# A helical minibinder against a Bacteroidia response regulator

A tyrosine on a surface loop marks one side of the binding site on this target, a response regulator from Bacteroidia, or possibly one domain of it. Beside it lie a proline and a phenylalanine from another loop, then a largely hydrophobic helical face. The 80-residue binder lays its second helix across these features. All structures and outcomes here are computed, so experiments might show different effects on binding.

Target sequence: MADENNTLLYVDDESINLMLFDKLFSKNYNVITAESGFKALDLMQKHPEIKLIFSDMKMPEMNGIEFIKKAQQQYSDKCYYIISGYEINDEIDEALTKGLISDYFKKPFNMVELNNAIQKNLEQ

Starting binder: SEARRKYLERELKANGKELKGFQKAKAKLKKQLKAAKAAGNDKAREAELKAQVFDARAGILRLWQKVQLIKIELEEIANQ

Co-folded model of the target and the binder:
Amino acid sequence: MADENNTLLYVDDESINLMLFDKLFSKNYNVITAESGFKALDLMQKHPEIKLIFSDMKMPEMNGIEFIKKAQQQYSDKCYYIISGYEINDEIDEALTKGLISDYFKKPFNMVELNNAIQKNLEQ
Amino acid sequence: SEARRKYLERELKANGKELKGFQKAKAKLKKQLKAAKAAGNDKAREAELKAQVFDARAGILRLWQKVQLIKIELEEIANQ
Repeated sequence: MADENNTLLYVDDESINLMLFDKLFSKNYNVITAESGFKALDLMQKHPEIKLIFSDMKMPEMNGIEFIKKAQQQYSDKCYYIISGYEINDEIDEALTKGLISDYFKKPFNMVELNNAIQKNLEQ
Repeated sequence: SEARRKYLERELKANGKELKGFQKAKAKLKKQLKAAKAAGNDKAREAELKAQVFDARAGILRLWQKVQLIKIELEEIANQ
């Protein structure tokens, strides 16, 4: 299978973070961004080629874990990650233990760390 | 333009230095927090240190965003 569509979805309610993620990762990946969990769910329906999903934790109306719970109900074959500018909390820790998310990462984006996670997943 | 590029390079250096300063300050606060948790005898100090680490993280993120915006504009100028 051709892998020219190693497609990432990044979900964050702050437009600066969406733009920065796109700029940093679009050189090596197809990047789709969403400004909310609701938009992300809509985009996932339209883009079945999305393989990995990175979500901010703190977002209005639907936080990252709530978004991922909904997404997992329909798209359990994809990999999900949390990226947070805040301390890990019990909700993130529980999600990791239950396998809802594969890992979590801190802001600001660490390019090496995220690239390693992406490449590890693509090897599978 | 040459003048804009030189301004951005100066700003990149200044903001990069400030970012390193915040990173060092956060590392020191986290070490103090670890020691306070291990001692376990001053919950008010633990809470204060946690708040200071949180504030340092927010500062780091804002400065990092600013540094990336500067780098992006410098790259755009270089491609003109």

Each candidate is built from the best design so far, called the parent, and compared with it. Changes are always in the binder.

## The hydrophobic center and its surroundings

The first candidate combines Ala47→Lys and Trp64→His. Ala47 has no stable contact with the target, whereas Trp64 rests against the target's Leu20, Leu24, Pro108 and Phe109. The candidate ranks far lower, and the model cannot place it with confidence. The likelier cause is histidine, whose smaller, more polar ring would cover less of this hydrophobic patch, although the changes are not tested separately.

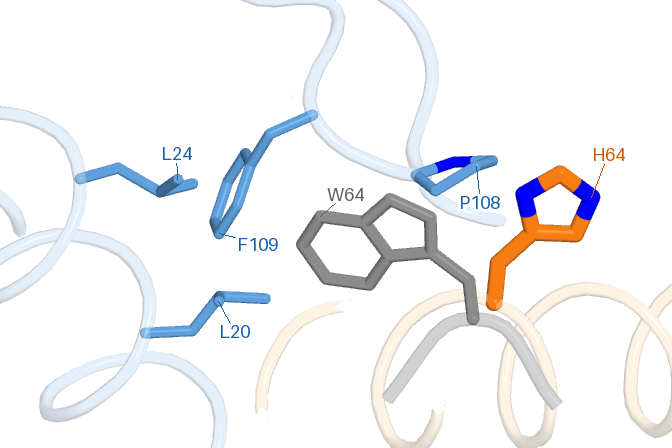
Trp64→His near target Leu20, Leu24, Pro108 and Phe109, with the old side chain in gray, the new one in orange and target residues in blue. Dashes in these pictures mark polar contacts in a single prediction; only those that persist from model to model count as bonds in the text.

Phe54→Tyr comes with Gln65→Asn. In the parent, Phe54 leans on the target's Tyr86, while Gln65 touches Ile16 and Leu20 and hydrogen-bonds to Asn17. The pair underperforms in silico. No reliable binding arrangement emerges, so the cost could come from the added hydroxyl, the shortened amide side chain, or both.

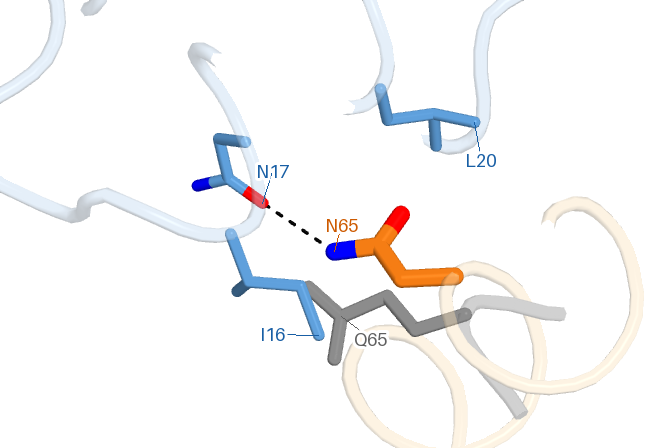
Gln65→Asn with target Ile16, Asn17 and Leu20.

Ile60→Val and Gln68→Ile alter residues that contact the target's Pro108 and Leu20, respectively. This candidate scores below the parent. Val60 only grazes Pro108, while Ile68 reaches both Leu20 and Leu24, and binder Leu69 picks up the target's Met19 and Leu20. The added contacts may fail to compensate for looser packing at the proline, or β-branched isoleucine may suit the helix less well than glutamine.

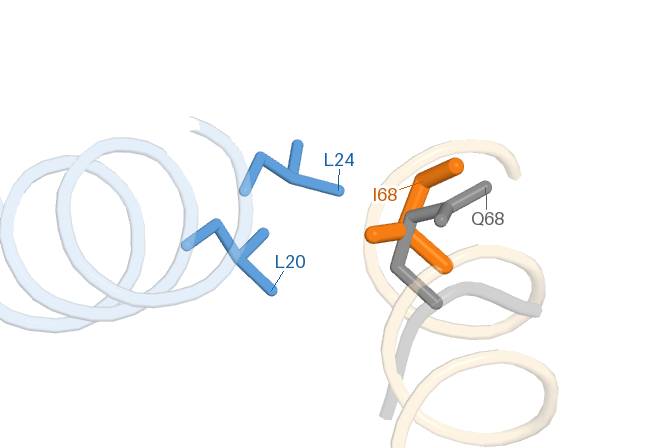
Gln68→Ile with target Leu20 and Leu24.

Ala14→Asn and Ala36→Val fall in the binder's first helix, where neither alanine engages the target. The ranking is essentially unchanged. The new side chains also stay off the interface, which probably explains the tolerance, and the parent is retained.

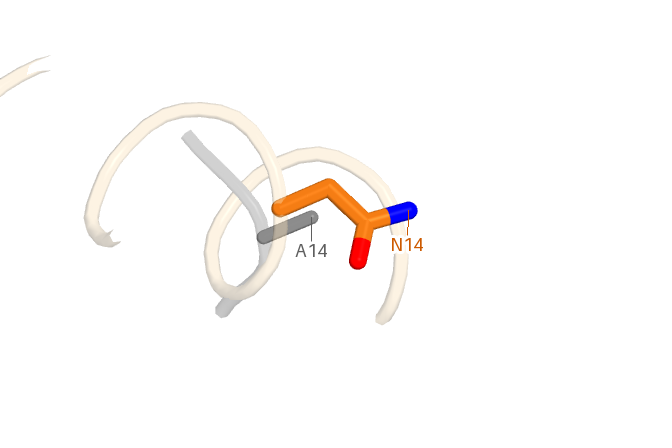
Ala14→Asn, with no target residue near enough to be drawn.

Trp64→Leu and Gln65→Tyr replace the indole on the hydrophobic patch and the neighboring amide that bonds to the target's Asn17. By the model, this candidate is much less likely to bind, and its placement is uncertain. Together with the histidine variant, it suggests that position 64 needs a large ring and that hydrophobicity alone is insufficient. A bulky tyrosine at 65 could also be responsible.

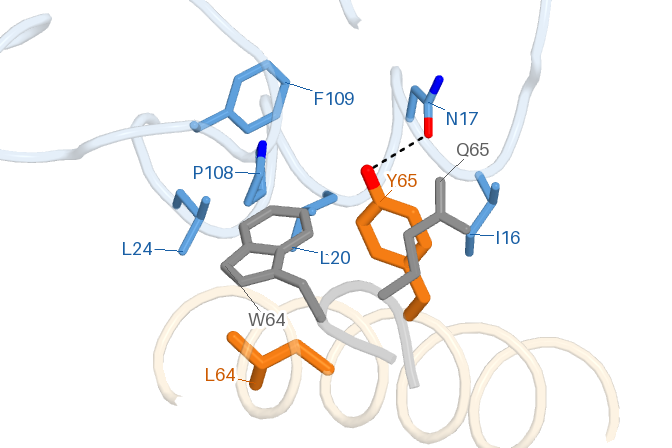
Trp64→Leu and Gln65→Tyr with target Ile16, Asn17, Leu20, Leu24, Pro108 and Phe109.

## The tyrosine loop and the charged margins

Arg57→Val removes a side chain that lies against the target's Glu87 and forms a salt bridge with it. The accompanying Glu75→Arg replaces a residue that just brushes the target's Lys27. The predicted effect is neutral, and neither change is kept. Val57 settles against Tyr86, Arg75 finds no lasting partner, and binder Leu69 shifts from the target's Ile16 to Leu20. The salt bridge appears replaceable, perhaps because water competes for such charges.

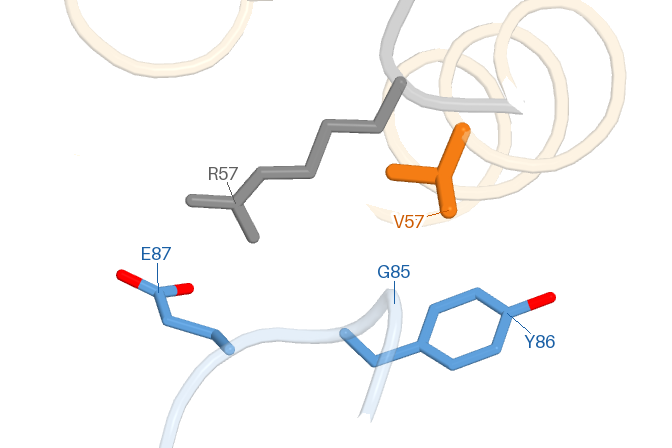
Arg57→Val with target Gly85, Tyr86 and Glu87.

Phe54→His and Arg57→Gln change the binder's contacts with the target's Tyr86 and Glu87 together. The candidate outperforms the parent in silico and takes its place. His54 keeps the contact with Tyr86. Gln57 lies against Gly85 and Tyr86 and hydrogen-bonds to the backbone of the target's Gly85 and Lys107, while binder Leu61 gains contacts with Gly85 and Tyr86. A shorter, neutral amide plausibly lets the helix seat closely on the loop, though the gain belongs to the pair.

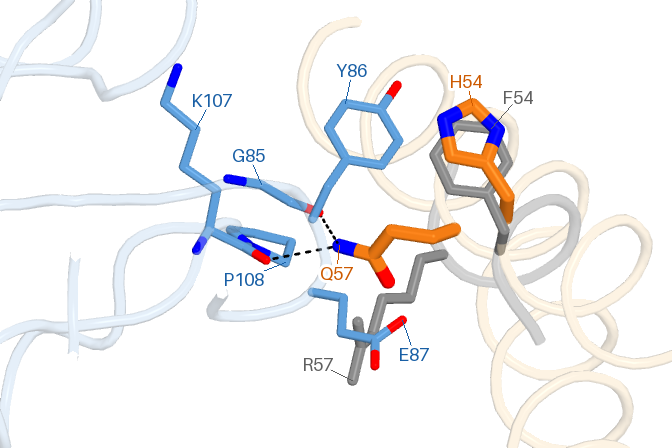
Arg57→Gln and Phe54→His with target Gly85, Tyr86, Glu87, Lys107 and Pro108.

In this parent, Lys50 makes only marginal contact with the target's Glu87, and Glu75 forms a salt bridge with its Lys27. With Lys50→Arg and Glu75→Ser, the candidate scores about level and is set aside. Neither new residue holds a contact, implying that these peripheral interactions contribute little.

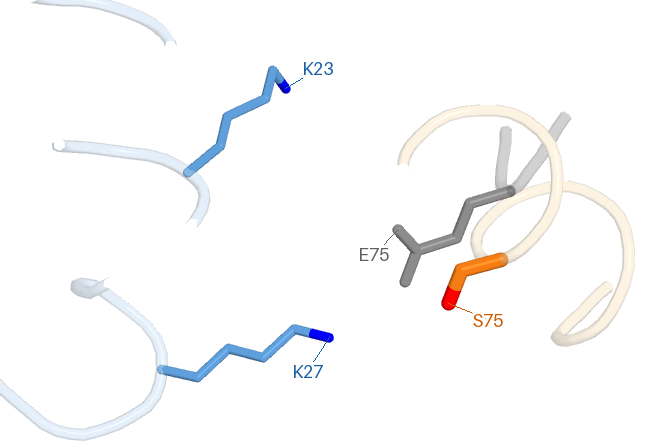
Glu75→Ser with target Lys23 and Lys27.

His54→Phe restores the original ring beside the target's Tyr86, and Gln68→Tyr replaces a residue resting on its Leu20. The predicted effect is negative. Phe54 still meets Tyr86, but Tyr68 contacts Leu24 instead of Leu20. Binder Lys30 also moves away from the target's Lys106, which should, if anything, ease repulsion. The tyrosine may be too bulky to stay on Leu20, but the reversion at 54 could share the cost.

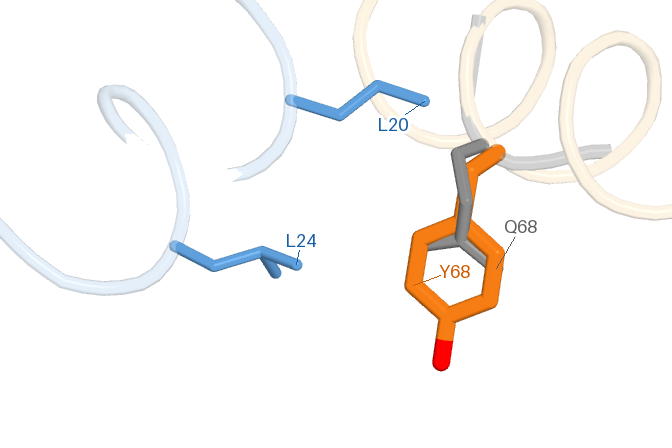
Gln68→Tyr with target Leu20 and Leu24.

## The binder's interface leucines and their neighbors

Leu61→Ile is paired with Glu75→Gln. Leu61 nestles among the target's Gly85, Tyr86, Lys107 and Pro108, and Glu75 pairs with its Lys27. The candidate ranks lower. Ile61 retains only Gly85 and Lys107, and Gln75 has no steady partner. Binder Leu69 gains the target's Met19, but Trp64 loses Leu24 and Gln65 loses Ile16. Since the Lys27 bridge was given up earlier without evident cost, the likelier explanation is that branching next to the backbone fits poorly at 61.

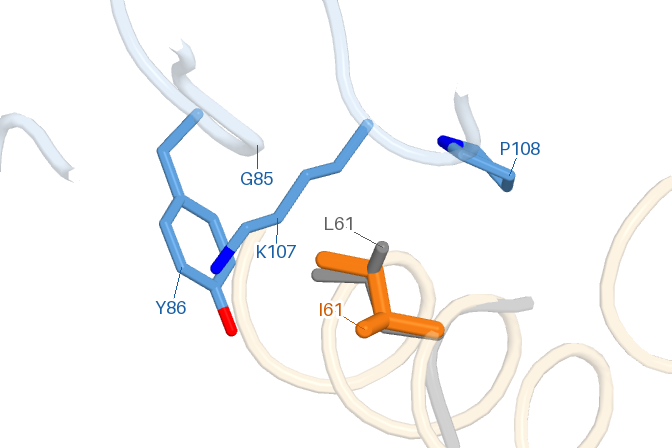
Leu61→Ile with target Gly85, Tyr86, Lys107 and Pro108.

His54→Glu and Gln68→Met affect residues that sit on the target's Tyr86 and Leu20, respectively. The model finds this candidate about as likely to bind as the parent, which stays. Met68 preserves the Leu20 contact, as might be expected of another flexible, unbranched side chain. Glu54 leaves the interface, binder Gln57 and Leu61 lose Tyr86, and Trp64 loses Leu24. The contacts do not explain why these losses cost so little.

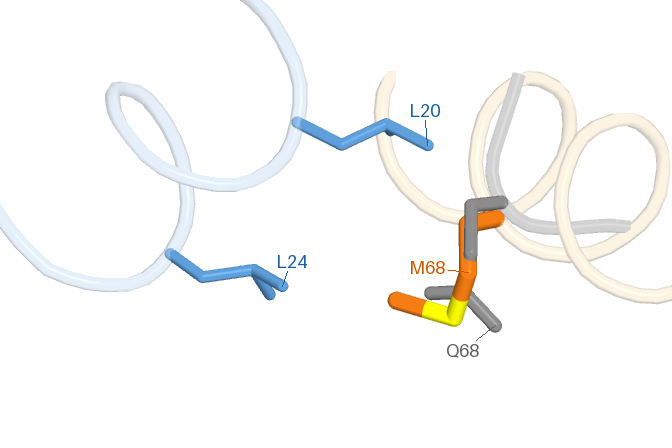
Gln68→Met with target Leu20 and Leu24.

Leu69→Asp and Glu75→Tyr replace a leucine touching the target's Ile16 and the glutamate bridged to its Lys27. The candidate scores far below the parent, with no dependable model of the complex. Aspartate is the stronger suspect, because it brings a charge to a hydrophobic surface and forms helices poorly, whereas position 75 has accepted other residues.

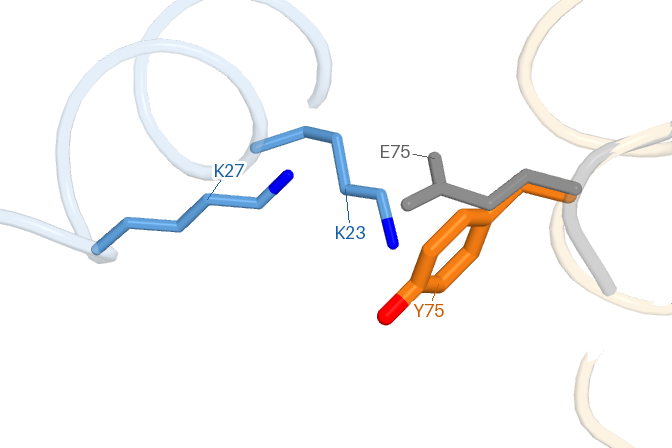
Glu75→Tyr with target Lys23 and Lys27, the variant being laid onto the parent's pose.

Leu61→Ile returns, now with Glu75→Ile, again altering the leucine between the target's loops and the partner of its Lys27. This combination underperforms in silico. As before, Ile61 loses Tyr86 and Pro108, binder Trp64 slips off Leu24, and Gln65 slips off Ile16. Ile75 makes no lasting contact. The same pattern with two different residues at 75 strengthens the inference that leucine's shape matters at 61.

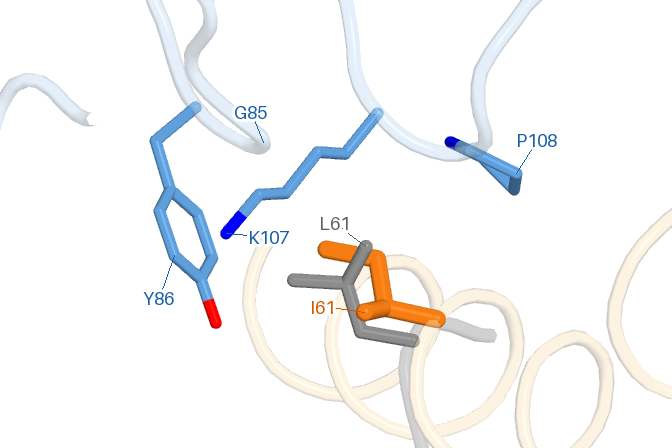
Leu61→Ile with target Gly85, Tyr86, Lys107 and Pro108.

## The target's helical face

Lys50→Glu reverses a charge that only skims the target's Glu87. Alongside it, Gln65→Pro replaces the residue that touches the target's Ile16 and Leu20 and bonds to Asn17. The candidate ranks higher and becomes the parent. Glu50 is clear of the target, and Pro65 keeps Ile16 and Leu20 without the hydrogen bond. Binder Lys66 gains Ile16 and Leu69 gains Met19, while Leu61 loses Pro108, Trp64 loses Leu24, and Lys30 withdraws from the target's like-charged Lys106. Proline usually disrupts helices, but here its compact nonpolar ring, or a slight bend, may bring the helix closer to Ile16. A contribution from Glu50 cannot be excluded.

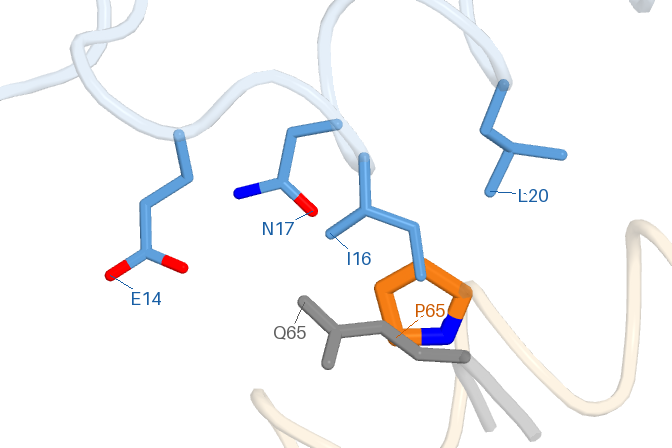
Gln65→Pro with target Glu14, Ile16, Asn17 and Leu20.

Leu69→Pro is tested with Glu76→Val. Leu69 now spans the target's Ile16, Met19, Leu20 and Lys23, and Glu76 forms a salt bridge with Lys23. The predicted effect is strongly negative. Pro69 reaches only Leu20, and Val76 has no stable contact. Lost packing, the missing bridge and strain from another proline a turn after Pro65 could all contribute.

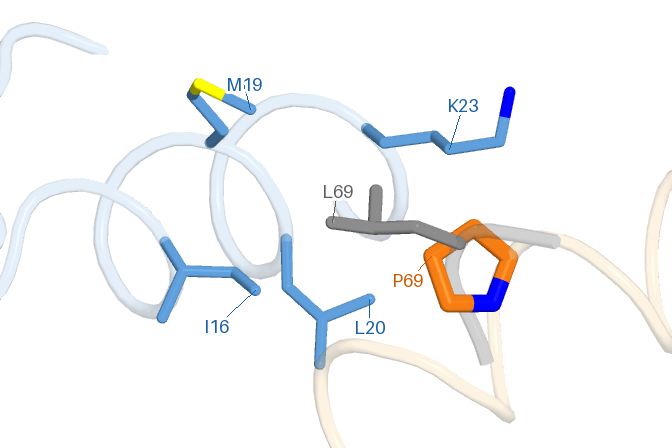
Leu69→Pro with target Ile16, Met19, Leu20 and Lys23.

Ala14→Lys, away from the interface, accompanies Gln68→Met, whose glutamine rests on the target's Leu20. The candidate ranks about the same and is not carried forward. Binder Lys14 stays out of contact, and Met68 again holds Leu20. Side-chain shape seems to matter more than polarity at 68.

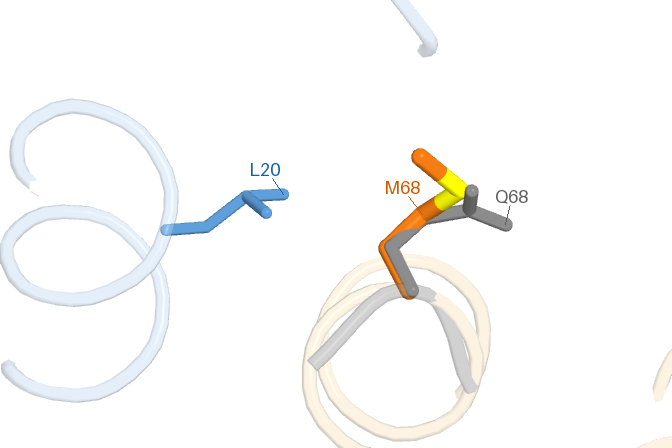
Gln68→Met with target Leu20.

Gln57→Glu and Pro65→Gly alter the amide that bonds to the target's Gly85 backbone and touches Tyr86, and the ring seated on its Ile16 and Leu20. By the model, this candidate is far less likely to bind. Glu57 keeps Tyr86 but loses the hydrogen bond, as expected if that bond needs a donor. Gly65 scarcely reaches Ile16 or Leu20, and binder Leu61 trades Tyr86 for Pro108. Valine is tolerated at 57 without this bond, so the new charge near the target's Glu87, or glycine's flexibility and lack of a side chain, may matter more.

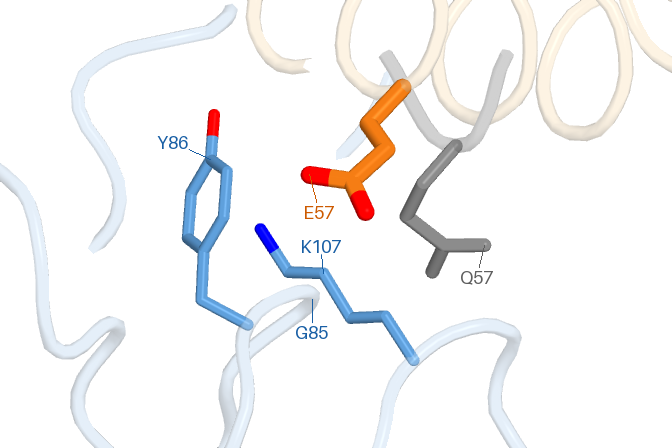
Gln57→Glu with target Gly85, Tyr86 and Lys107.

## The resulting interface

The best design carries Lys50→Glu, Phe54→His, Arg57→Gln and Gln65→Pro. It ranks far higher than the starting binder, and its interface is predicted with confidence.

Final binder: SEARRKYLERELKANGKELKGFQKAKAKLKKQLKAAKAAGNDKAREAELEAQVHDAQAGILRLWPKVQLIKIELEEIANQ

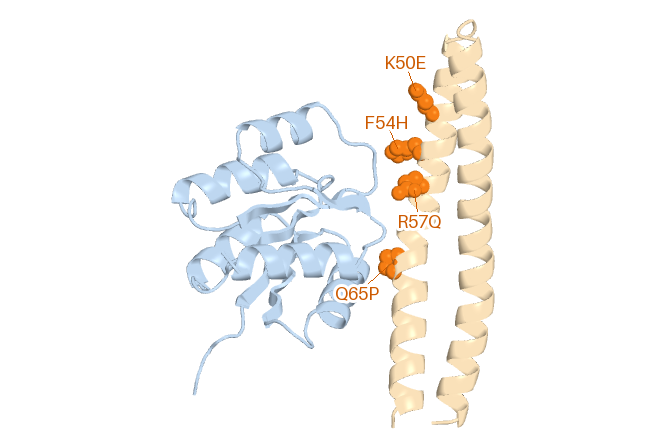
The whole final complex, with the target in pale blue, the binder in pale orange and side chains that differ from the start as orange spheres.

The predictions favor a helix with a hydrophobic center, although each preference is inferred from paired changes. Binder position 64 suits a large aromatic, tryptophan, over the target's Leu20, Pro108 and Phe109. Position 61 suits leucine against Gly85, Tyr86 and Lys107, and position 69 suits leucine across Ile16, Met19, Leu20 and Lys23. Isoleucine at 60 covers Pro108, and compact proline at 65 fits against Ile16 and Leu20.

At the target's tyrosine loop, the favored pair is histidine at 54 with glutamine at 57, a neutral side chain able to bond to the Gly85 backbone. Position 68 takes a flexible, unbranched glutamine or methionine on Leu20. Binder Lys66 adds contact with Ile16, and Ile72 and Glu76 flank the target's Lys23. The salt bridges to the target's Glu87 and Lys27 appear dispensable.

The model's results argue against shrinking the binder's Trp64 or Ile60, isoleucine at 61, isoleucine or tyrosine at 68, and aspartate or proline at 69. They also discourage asparagine, tyrosine or glycine at 65, and a negative charge at 57.